The surface this nanobody covers is a mostly helical patch on a MerR family transcriptional regulator from Rhodococcus, where nonpolar side chains lie among charged ones. Every structure and binding outcome here is a computed estimate, not a measurement.

Target: MRIGSLADAAGTTPRTVRHYHRLGLLGEPRRLSNGYREYTIDDVVRLMRIRWLADAGMPLGAIAAALDRSAPDGERRGRPI

Starting nanobody: QVQLQESGGGLVQAGGSLRLSCAASGSISSFGMLDWDRQAPGKQRELVATILRSGITVYADSVKGRFTISRDNAKNTVYLQMNSLKPEDTAVYYCNAQGLSSSGELVEYWGQGTQVTVSS

A model of the two together, with the target as the first chain:
């Protein structure tokens, strides 16, 4: 999906998305042959998490570490057998 | 300490429907995000659907148009309505909730999982 569709899905703007790229909160996505960014569903969810934490008052500098630390692909009960 | 309990899994024929429930031991209205993930044996866990406190929903492309996430804050329950089920939907389905602690730290809770098996 394009940056406009990503922003709309997360209830924000392309300017905010570009800001988060500049801050390193969003990883740089793959670019299409026409130079546009290609975003996935995982990018939408991460953007929504960033915005939720920012709205709750978490400093932007802390958000990336908090999200990356909480990626529990097999921790306690949630660990697949 | 919030506990999440999934239910509604089971065996269903392809083309069938199931509704998963995730009951929370506390209020879900305070969580910023509520997710359903799934993991098939030998595969990576994948996000299926997300619902924000605002009501915005997001779906994986593989389930879009077939699955619907919803919540009932009065019952502290998150649902996943799964229609037009396919054998490739066979997995353990996990409920996940994300909130902030009183100290402002991200906290995340997972349910135990419920098995969904779709036969051809």
């Amino acid at each position: 999906m394009r940056i406009g569709s990503l922003a709309d899905a997360a209830g924000t703007t392309p300017r905010t998305v570009r800001h988060y790229h500049r801050l390193g909160l969003l990883g740089e996505p793959r670019r299409l042959s026409n130079g546009y960014r290609e975003y996935t569903i995982d990018d939408v969810v991460r953007l929504m998490r960033i915005r939720w934490l920012a709205d709750a008052g978490m400093p932007l500098g802390a958000i990336a570490a908090a999200l990356d630390r909480s990626a529990p692909d097999g921790e306690r009960r949630g660990r697949p057998i | 300490q919030v506990q999440l309990q999934e239910s509604g899994g089971g065996l269903v024929q392809a083309g069938g429907s199931l509704r998963l429930s995730c009951a929370a031991s506390g209020s879900i209205s305070s969580f910023g995000m509520l997710d359903w993930d799934r993991q098939a044996p030998g595969k990576q866990r994948e996000l299926v659907a997300t619902i924000l406190r605002s009501g915005i929903t997001v779906y994986a492309d593989s389930v879009k148009g077939r699955f619907t996430i919803s919540r009932d804050n009065a019952k502290n329950t998150v649902y996943l309505q799964m229609n037009s089920l396919k054998p490739e939907d066979t997995a353990v389905y996990y409920c996940n909730a994300q909130g902030l602690s009183s100290s402002g730290e991200l906290v995340e809770y997972w349910g135990q999982g419920t098995q969904v098996t779709v036969s051809s």

Numbering is sequential along each chain. Each round makes replacements in the incumbent, the best binder so far. The first incumbent is the starting nanobody, which the modelling cannot place reliably on the target.

Problem 1. Is Gly32Trp/Leu52Ser/Tyr59Val/Glu108His neutral for predicted binding?

Solution. Yes, about neutral. These replacements span all three binding loops (CDRs), yet the binder's placement remains uncertain, leaving no contacts to compare. The incumbent stays.

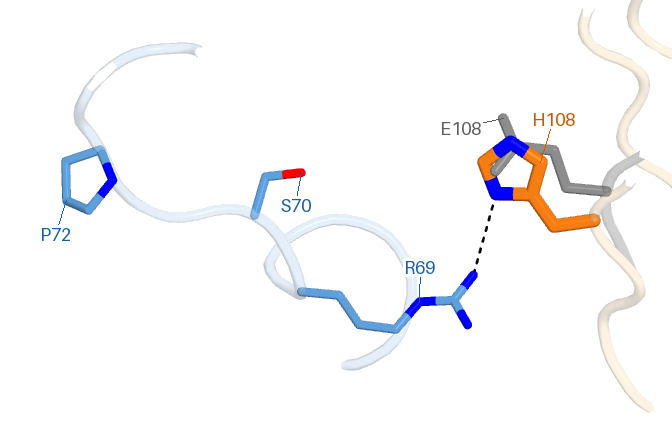
Glu108His near target Arg69, Ser70 and Pro72, with the old side chain gray, the new one orange and target residues blue. The close-ups each come from a single predicted structure, whose polar contacts are dashed; only those that persist from model to model count as bonds in the text.

Problem 2. Assess whether Gly32Asp/Thr50Asp/Tyr59Glu/Leu106Trp damages predicted binding.

Solution. It does; predicted binding suffers and the set is dropped. It adds acidic groups to CDR1 and CDR2 and bulk to CDR3, but without a trustworthy pose the cause is unclear.

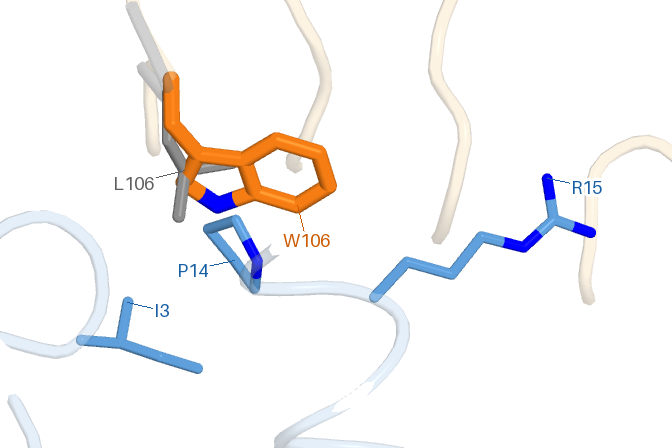
Leu106Trp near target Ile3, Pro14 and Arg15, with the old binder laid onto the new pose.

Problem 3. Report the expected binding outcome of Tyr59Thr.

Solution. Likely comparable to the incumbent, which stays. Exchanging this CDR2 ring for a small polar side chain leaves the pose unresolved.

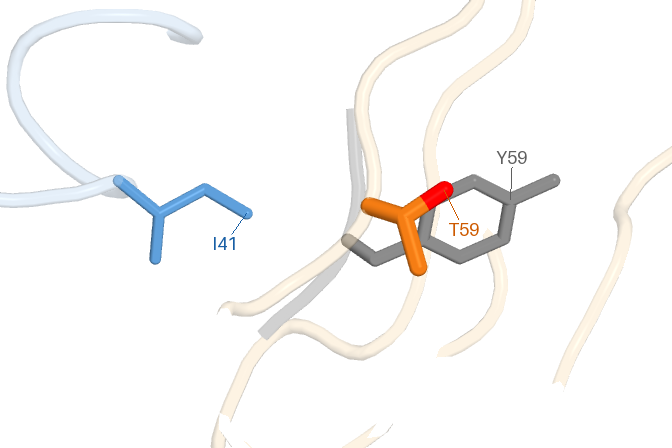
Tyr59Thr beside target Ile41.

Problem 4. Is the Met33Glu/Leu52Ile/Val58Met/Glu108Trp variant predicted to bind less or more avidly than the incumbent?

Solution. Less avidly, by prediction, so it is set aside. CDR1 gains a charge and CDR3 trades one for a large ring, but neither design docks convincingly and no single replacement can be blamed.

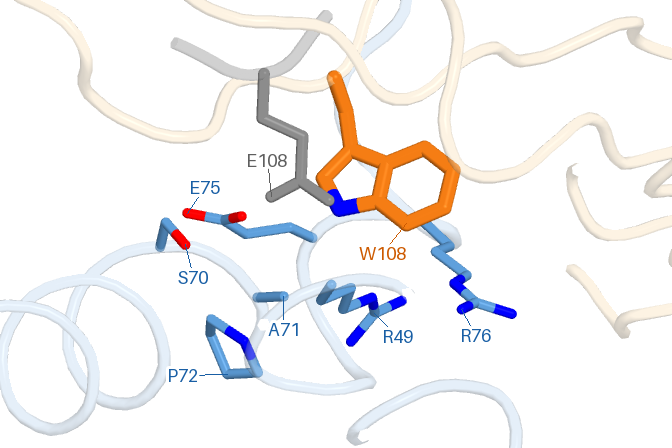
Glu108Trp near target Arg49, Ser70, Glu75 and Arg76.

Problem 5. Is Gly104Leu a neutral change in modelled binding?

Solution. No, it is predicted to be beneficial. The binder now adopts a credible pose, with Leu104 of CDR3 resting against target Ala56. Leucine offers a nonpolar surface that glycine lacks and may also restrain the loop. This variant becomes the incumbent.

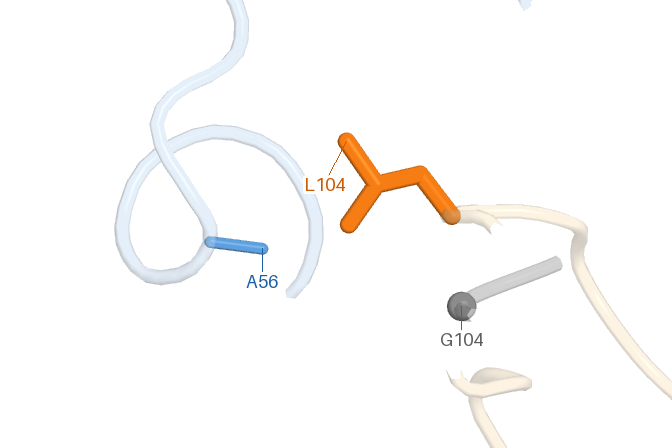
Gly104Leu beside target Ala56, with the old binder laid onto the new pose.

Problem 6. Assess whether Glu108Ser harms expected binding.

Solution. It doesn't; expected binding improves greatly. In CDR3, Glu108 forms salt bridges with target Arg49 and Arg77, whereas serine makes no lasting contact. Meanwhile binder Leu106 gains contact with target Leu53, and binder Trp110 shifts from target Arg77 to Arg76. A smaller side chain may let the loop settle more closely, outweighing the lost ion pairs. Ser108 is carried forward.

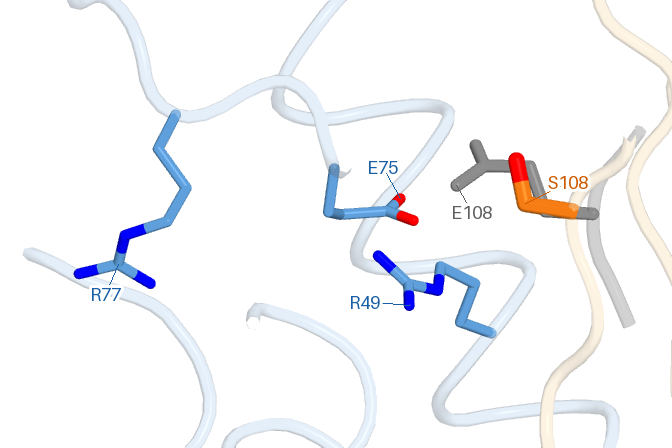
Glu108Ser near target Arg49, Glu75 and Arg77.

Problem 7. Report the expected effect of Ser108His on binding.

Solution. Likely much impaired relative to the incumbent. With an imidazole ring in place of serine, the binder loses its reliable placement, which suggests that room here is limited. Serine stays.

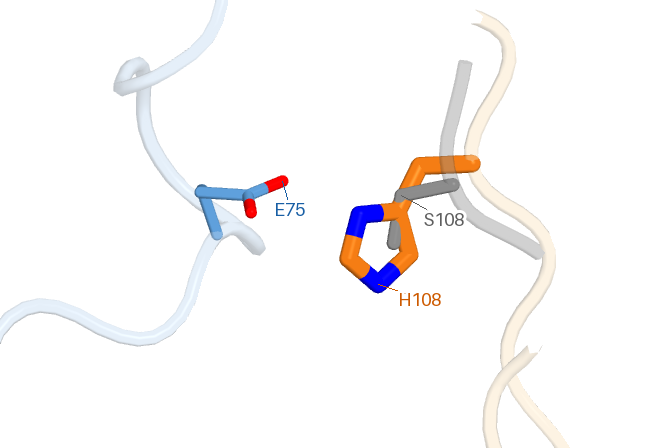
Ser108His near target Glu75, with the variant laid onto the earlier design's pose.

Problem 8. Should Gly32Arg/Leu52Arg/Val58Thr/Leu100Phe bind less or more avidly in the model?

Solution. Far less avidly in the model, and it is discarded. In the incumbent, Gly32 grazes target Trp52, Leu52 meets target Met48, Val58 lies against target Ile41 and Val44, and Leu100 against target Trp52 and Leu53. The variant has no dependable pose. Charge, polarity and bulk all arrive on a nonpolar surface together, so their effects cannot be separated.

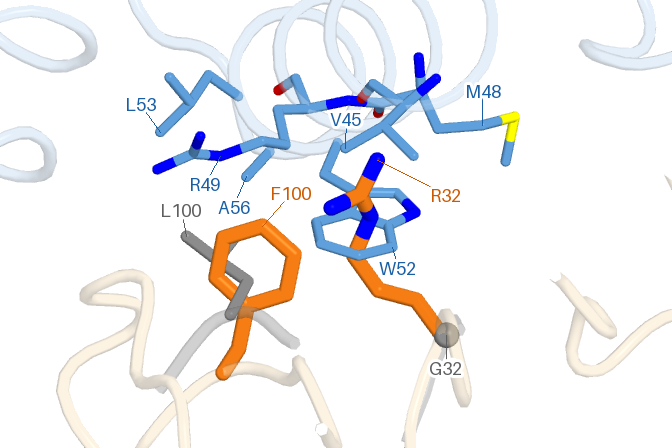
Leu100Phe and Gly32Arg near target Met48, Arg49, Trp52 and Leu53, with the variant laid onto the earlier design's pose.

Problem 9. Is Tyr59Phe neutral as far as predicted binding goes?

Solution. Yes, roughly neutral. Either ring only brushes target Ile41, so the hydroxyl appears to contribute little. The incumbent keeps tyrosine.

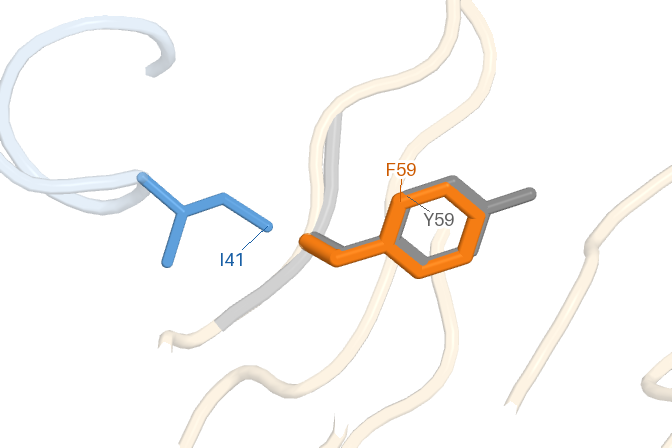
Tyr59Phe beside target Ile41.

Problem 10. Assess whether Gly32Asn/Met33Leu/Thr50Pro/Leu100Val weakens computed binding.

Solution. It does; computed binding declines. In CDR1, Leu33 keeps methionine's contacts with target Val45 and Trp52 but loses target Met48, while Asn32 sits more firmly on target Trp52. Pro50 still meets target Ile41, and Val100 still meets target Trp52 and Leu53.

Elsewhere, binder Leu47 gains target Asp42, binder Leu104 gains target Met58, and binder Asp61 is no longer close to the like-charged target Glu38. Shorter side chains at 33 and 100, or proline distorting its strand, might outweigh these gains, but none is tested alone. The incumbent stays.

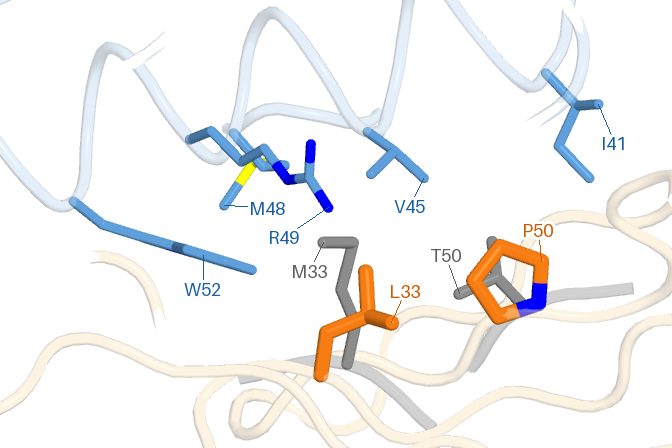
Met33Leu and Thr50Pro near target Ile41, Val45, Met48 and Trp52.

Problem 11. Report the expected binding outcome of Leu52Asp/Gln98Glu/Leu100Trp/Leu106Thr.

Solution. Likely far below the incumbent, which stays. The pose becomes uncertain. Acids replace binder Leu52, which touches target Met48, and binder Gln98, which touches target Trp52. Tryptophan enlarges position 100, and threonine shortens the leucine that lies among target Arg49, Trp52, Leu53, Leu67 and Ser70. Any of these could spoil the nonpolar fit.

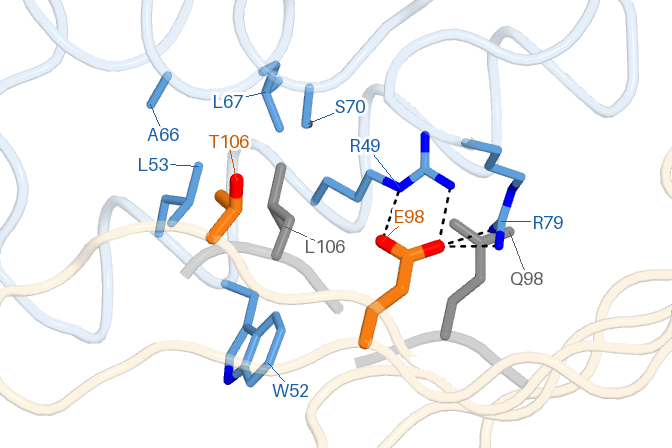
Leu106Thr and Gln98Glu near target Arg49, Trp52, Leu53, Leu67 and Ser70.

Problem 12. Is Thr50Tyr/Ile56Phe/Tyr59Met/Leu100Tyr expected to bind less or more avidly?

Solution. Much less avidly, as modelled, and it is not kept. Rings replace Thr50 at target Ile41, Ile56 at target Ala9, and Leu100 at target Trp52 and Leu53, while position 59 loses its ring. No convincing pose remains. Crowding is plausible, though its source is not isolated.

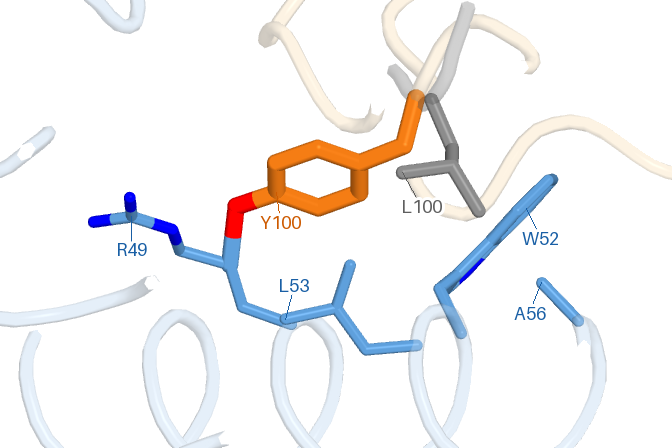
Leu100Tyr near target Arg49, Trp52, Leu53 and Ala56.

Problem 13. Is Leu52Ile neutral for expected binding?

Solution. Yes, essentially neutral. Both isomers lie against target Met48, so this CDR2 site seems to tolerate a change in branching when size and nonpolar character are preserved. Leucine stays.

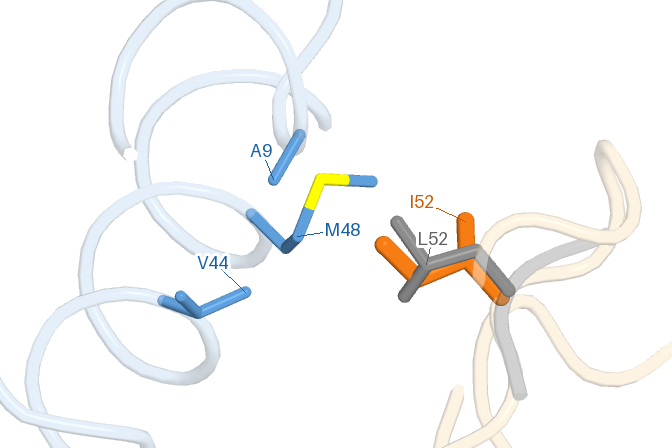
Leu52Ile near target Ala9, Val44 and Met48.

Problem 14. Assess whether Leu106Gly damages modelled binding.

Solution. It does; modelled binding suffers severely. Glycine removes the side chain nestled among target Arg49, Trp52, Leu53, Leu67 and Ser70, and the binder can no longer be placed with confidence. Leu106 appears to anchor CDR3, and it is retained.

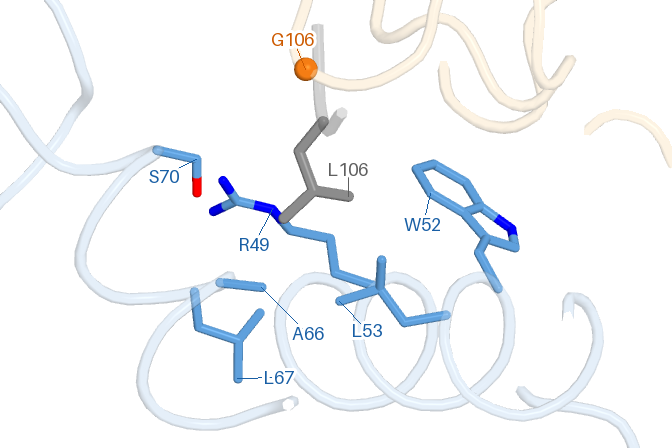
Leu106Gly near target Arg49, Trp52, Leu53, Leu67 and Ser70, with the variant laid onto the earlier design's pose.

Problem 15. Report the expected effect of Leu100Phe alone on binding.

Solution. Likely greatly impaired. Phenylalanine keeps leucine's contacts with target Trp52 and Leu53 and reaches target Arg49 and Leu67 too. However, binder Leu106 loses target Trp52, while gaining a backbone hydrogen bond to target Ser70. The ring may intrude on space that the anchor needs, so wider contact need not mean better fit. Leu100 stays.

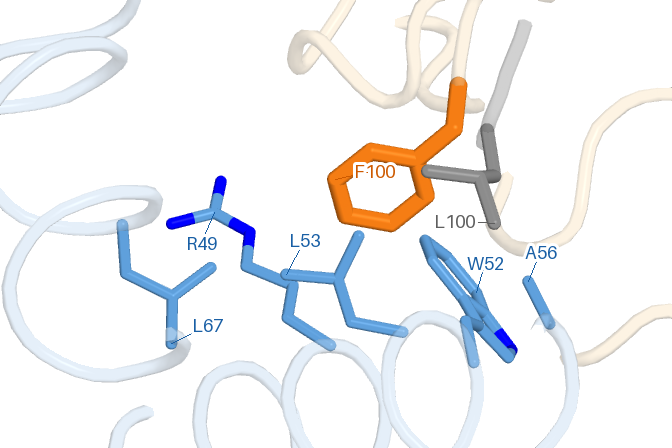
Leu100Phe near target Arg49, Trp52, Leu53 and Leu67.

Problem 16. Is the Ser108Tyr variant predicted to bind less or more avidly?

Solution. Far less avidly, by prediction. Where serine has no steady partner, tyrosine hydrogen-bonds to target Arg49 and lies against it and target Arg77. But binder Leu106 loses target Leu53 and Leu67. As with glutamate, engaging these arginines seems to come at the anchor's expense. Serine stays.

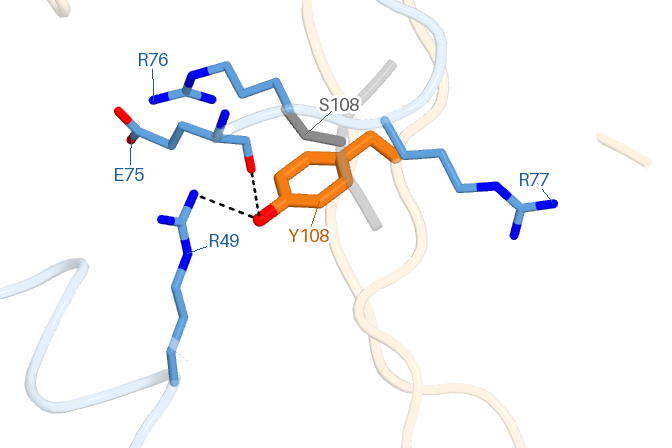
Ser108Tyr near target Arg49, Glu75, Arg76 and Arg77.

Problem 17. Is Thr50Val/Arg53Lys/Tyr59Phe/Val107Leu neutral for computed binding?

Solution. No, it is computed to be beneficial. Val50 keeps threonine's contact with target Ile41, and Phe59 still only skims that residue. Binder positions 53 and 107 have no persistent target contact before or after. Binder Leu47 gains target Asp42 and binder Val58 gains target Met1, while binder Trp110 leaves target Arg76.

A methyl in place of threonine's hydroxyl may suit the target's isoleucine, but only Tyr59Phe has been tried alone, with no clear effect, so the credit belongs to the set. This variant becomes the incumbent.

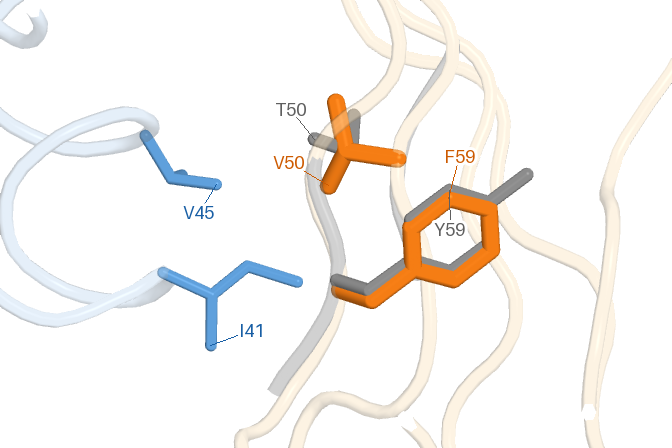
Thr50Val and Tyr59Phe near target Ile41 and Val45.

Problem 18. Assess whether Leu106Asn harms predicted binding.

Solution. It does; predicted binding falls. Asparagine only grazes target Arg49, Trp52, Leu53, Leu67 and Ser70, where leucine fits closely. Binder Met33 loses target Met48, and binder Leu100 loses target Trp52 and Leu53, although binder Leu104 gains contact with target Ala56. A polar amide of similar size apparently fills this site poorly and loosens its neighbours. Leucine stays.

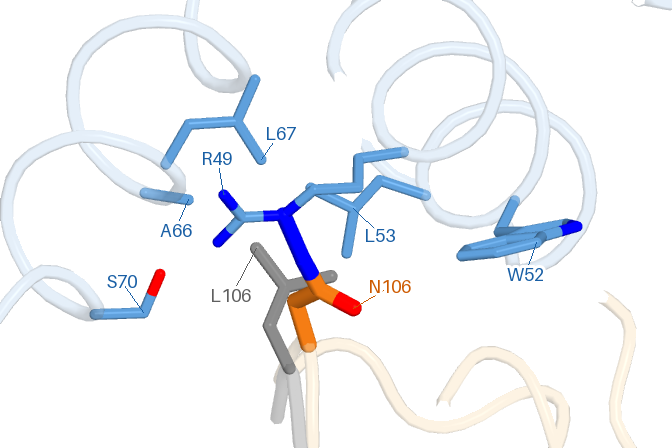
Leu106Asn near target Arg49, Trp52, Leu53, Leu67 and Ser70.

The best design overall is the incumbent from round 17, carrying Thr50Val/Arg53Lys/Tyr59Phe/Gly104Leu/Val107Leu/Glu108Ser. It has a confidently modelled interface and is predicted to bind far better than the start.

Final nanobody: QVQLQESGGGLVQAGGSLRLSCAASGSISSFGMLDWDRQAPGKQRELVAVILKSGITVFADSVKGRFTISRDNAKNTVYLQMNSLKPEDTAVYYCNAQGLSSSLELLSYWGQGTQVTVSS

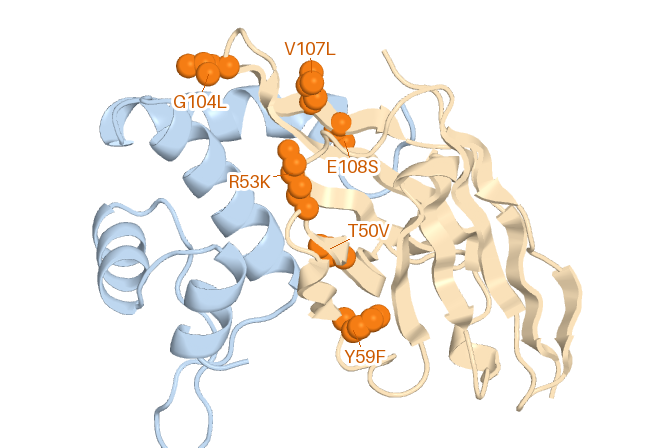
The final complex, with the target pale blue, the binder pale orange and side chains that differ from the start as orange spheres.

The predictions favor a binder that covers this target's helices with medium-sized nonpolar side chains. In CDR3, they favor leucine at 106, among target Arg49, Trp52, Leu53, Leu67 and Ser70, and leucine at 100, against target Trp52 and Leu53. Leucine also suits 104, which ends up against target Met58, while 108 does best with a small serine that needs no target partner.

Around this core, binder Met33 covers target Val45, Met48 and Trp52, and binder Gln98 also meets that tryptophan. Binder Leu47, Val50 and Val58 gather around target Ile41, and binder Leu52 and Ile56 reach target Ala9. The evidence for these positions is thinner, though 52 accepts isoleucine and 59 accepts either tyrosine or phenylalanine.

The predictions argue against glycine or a polar amide at 106, an aromatic ring at 100, and glutamate or a ring at 108, even when these offer salt bridges or hydrogen bonds to the target's arginines.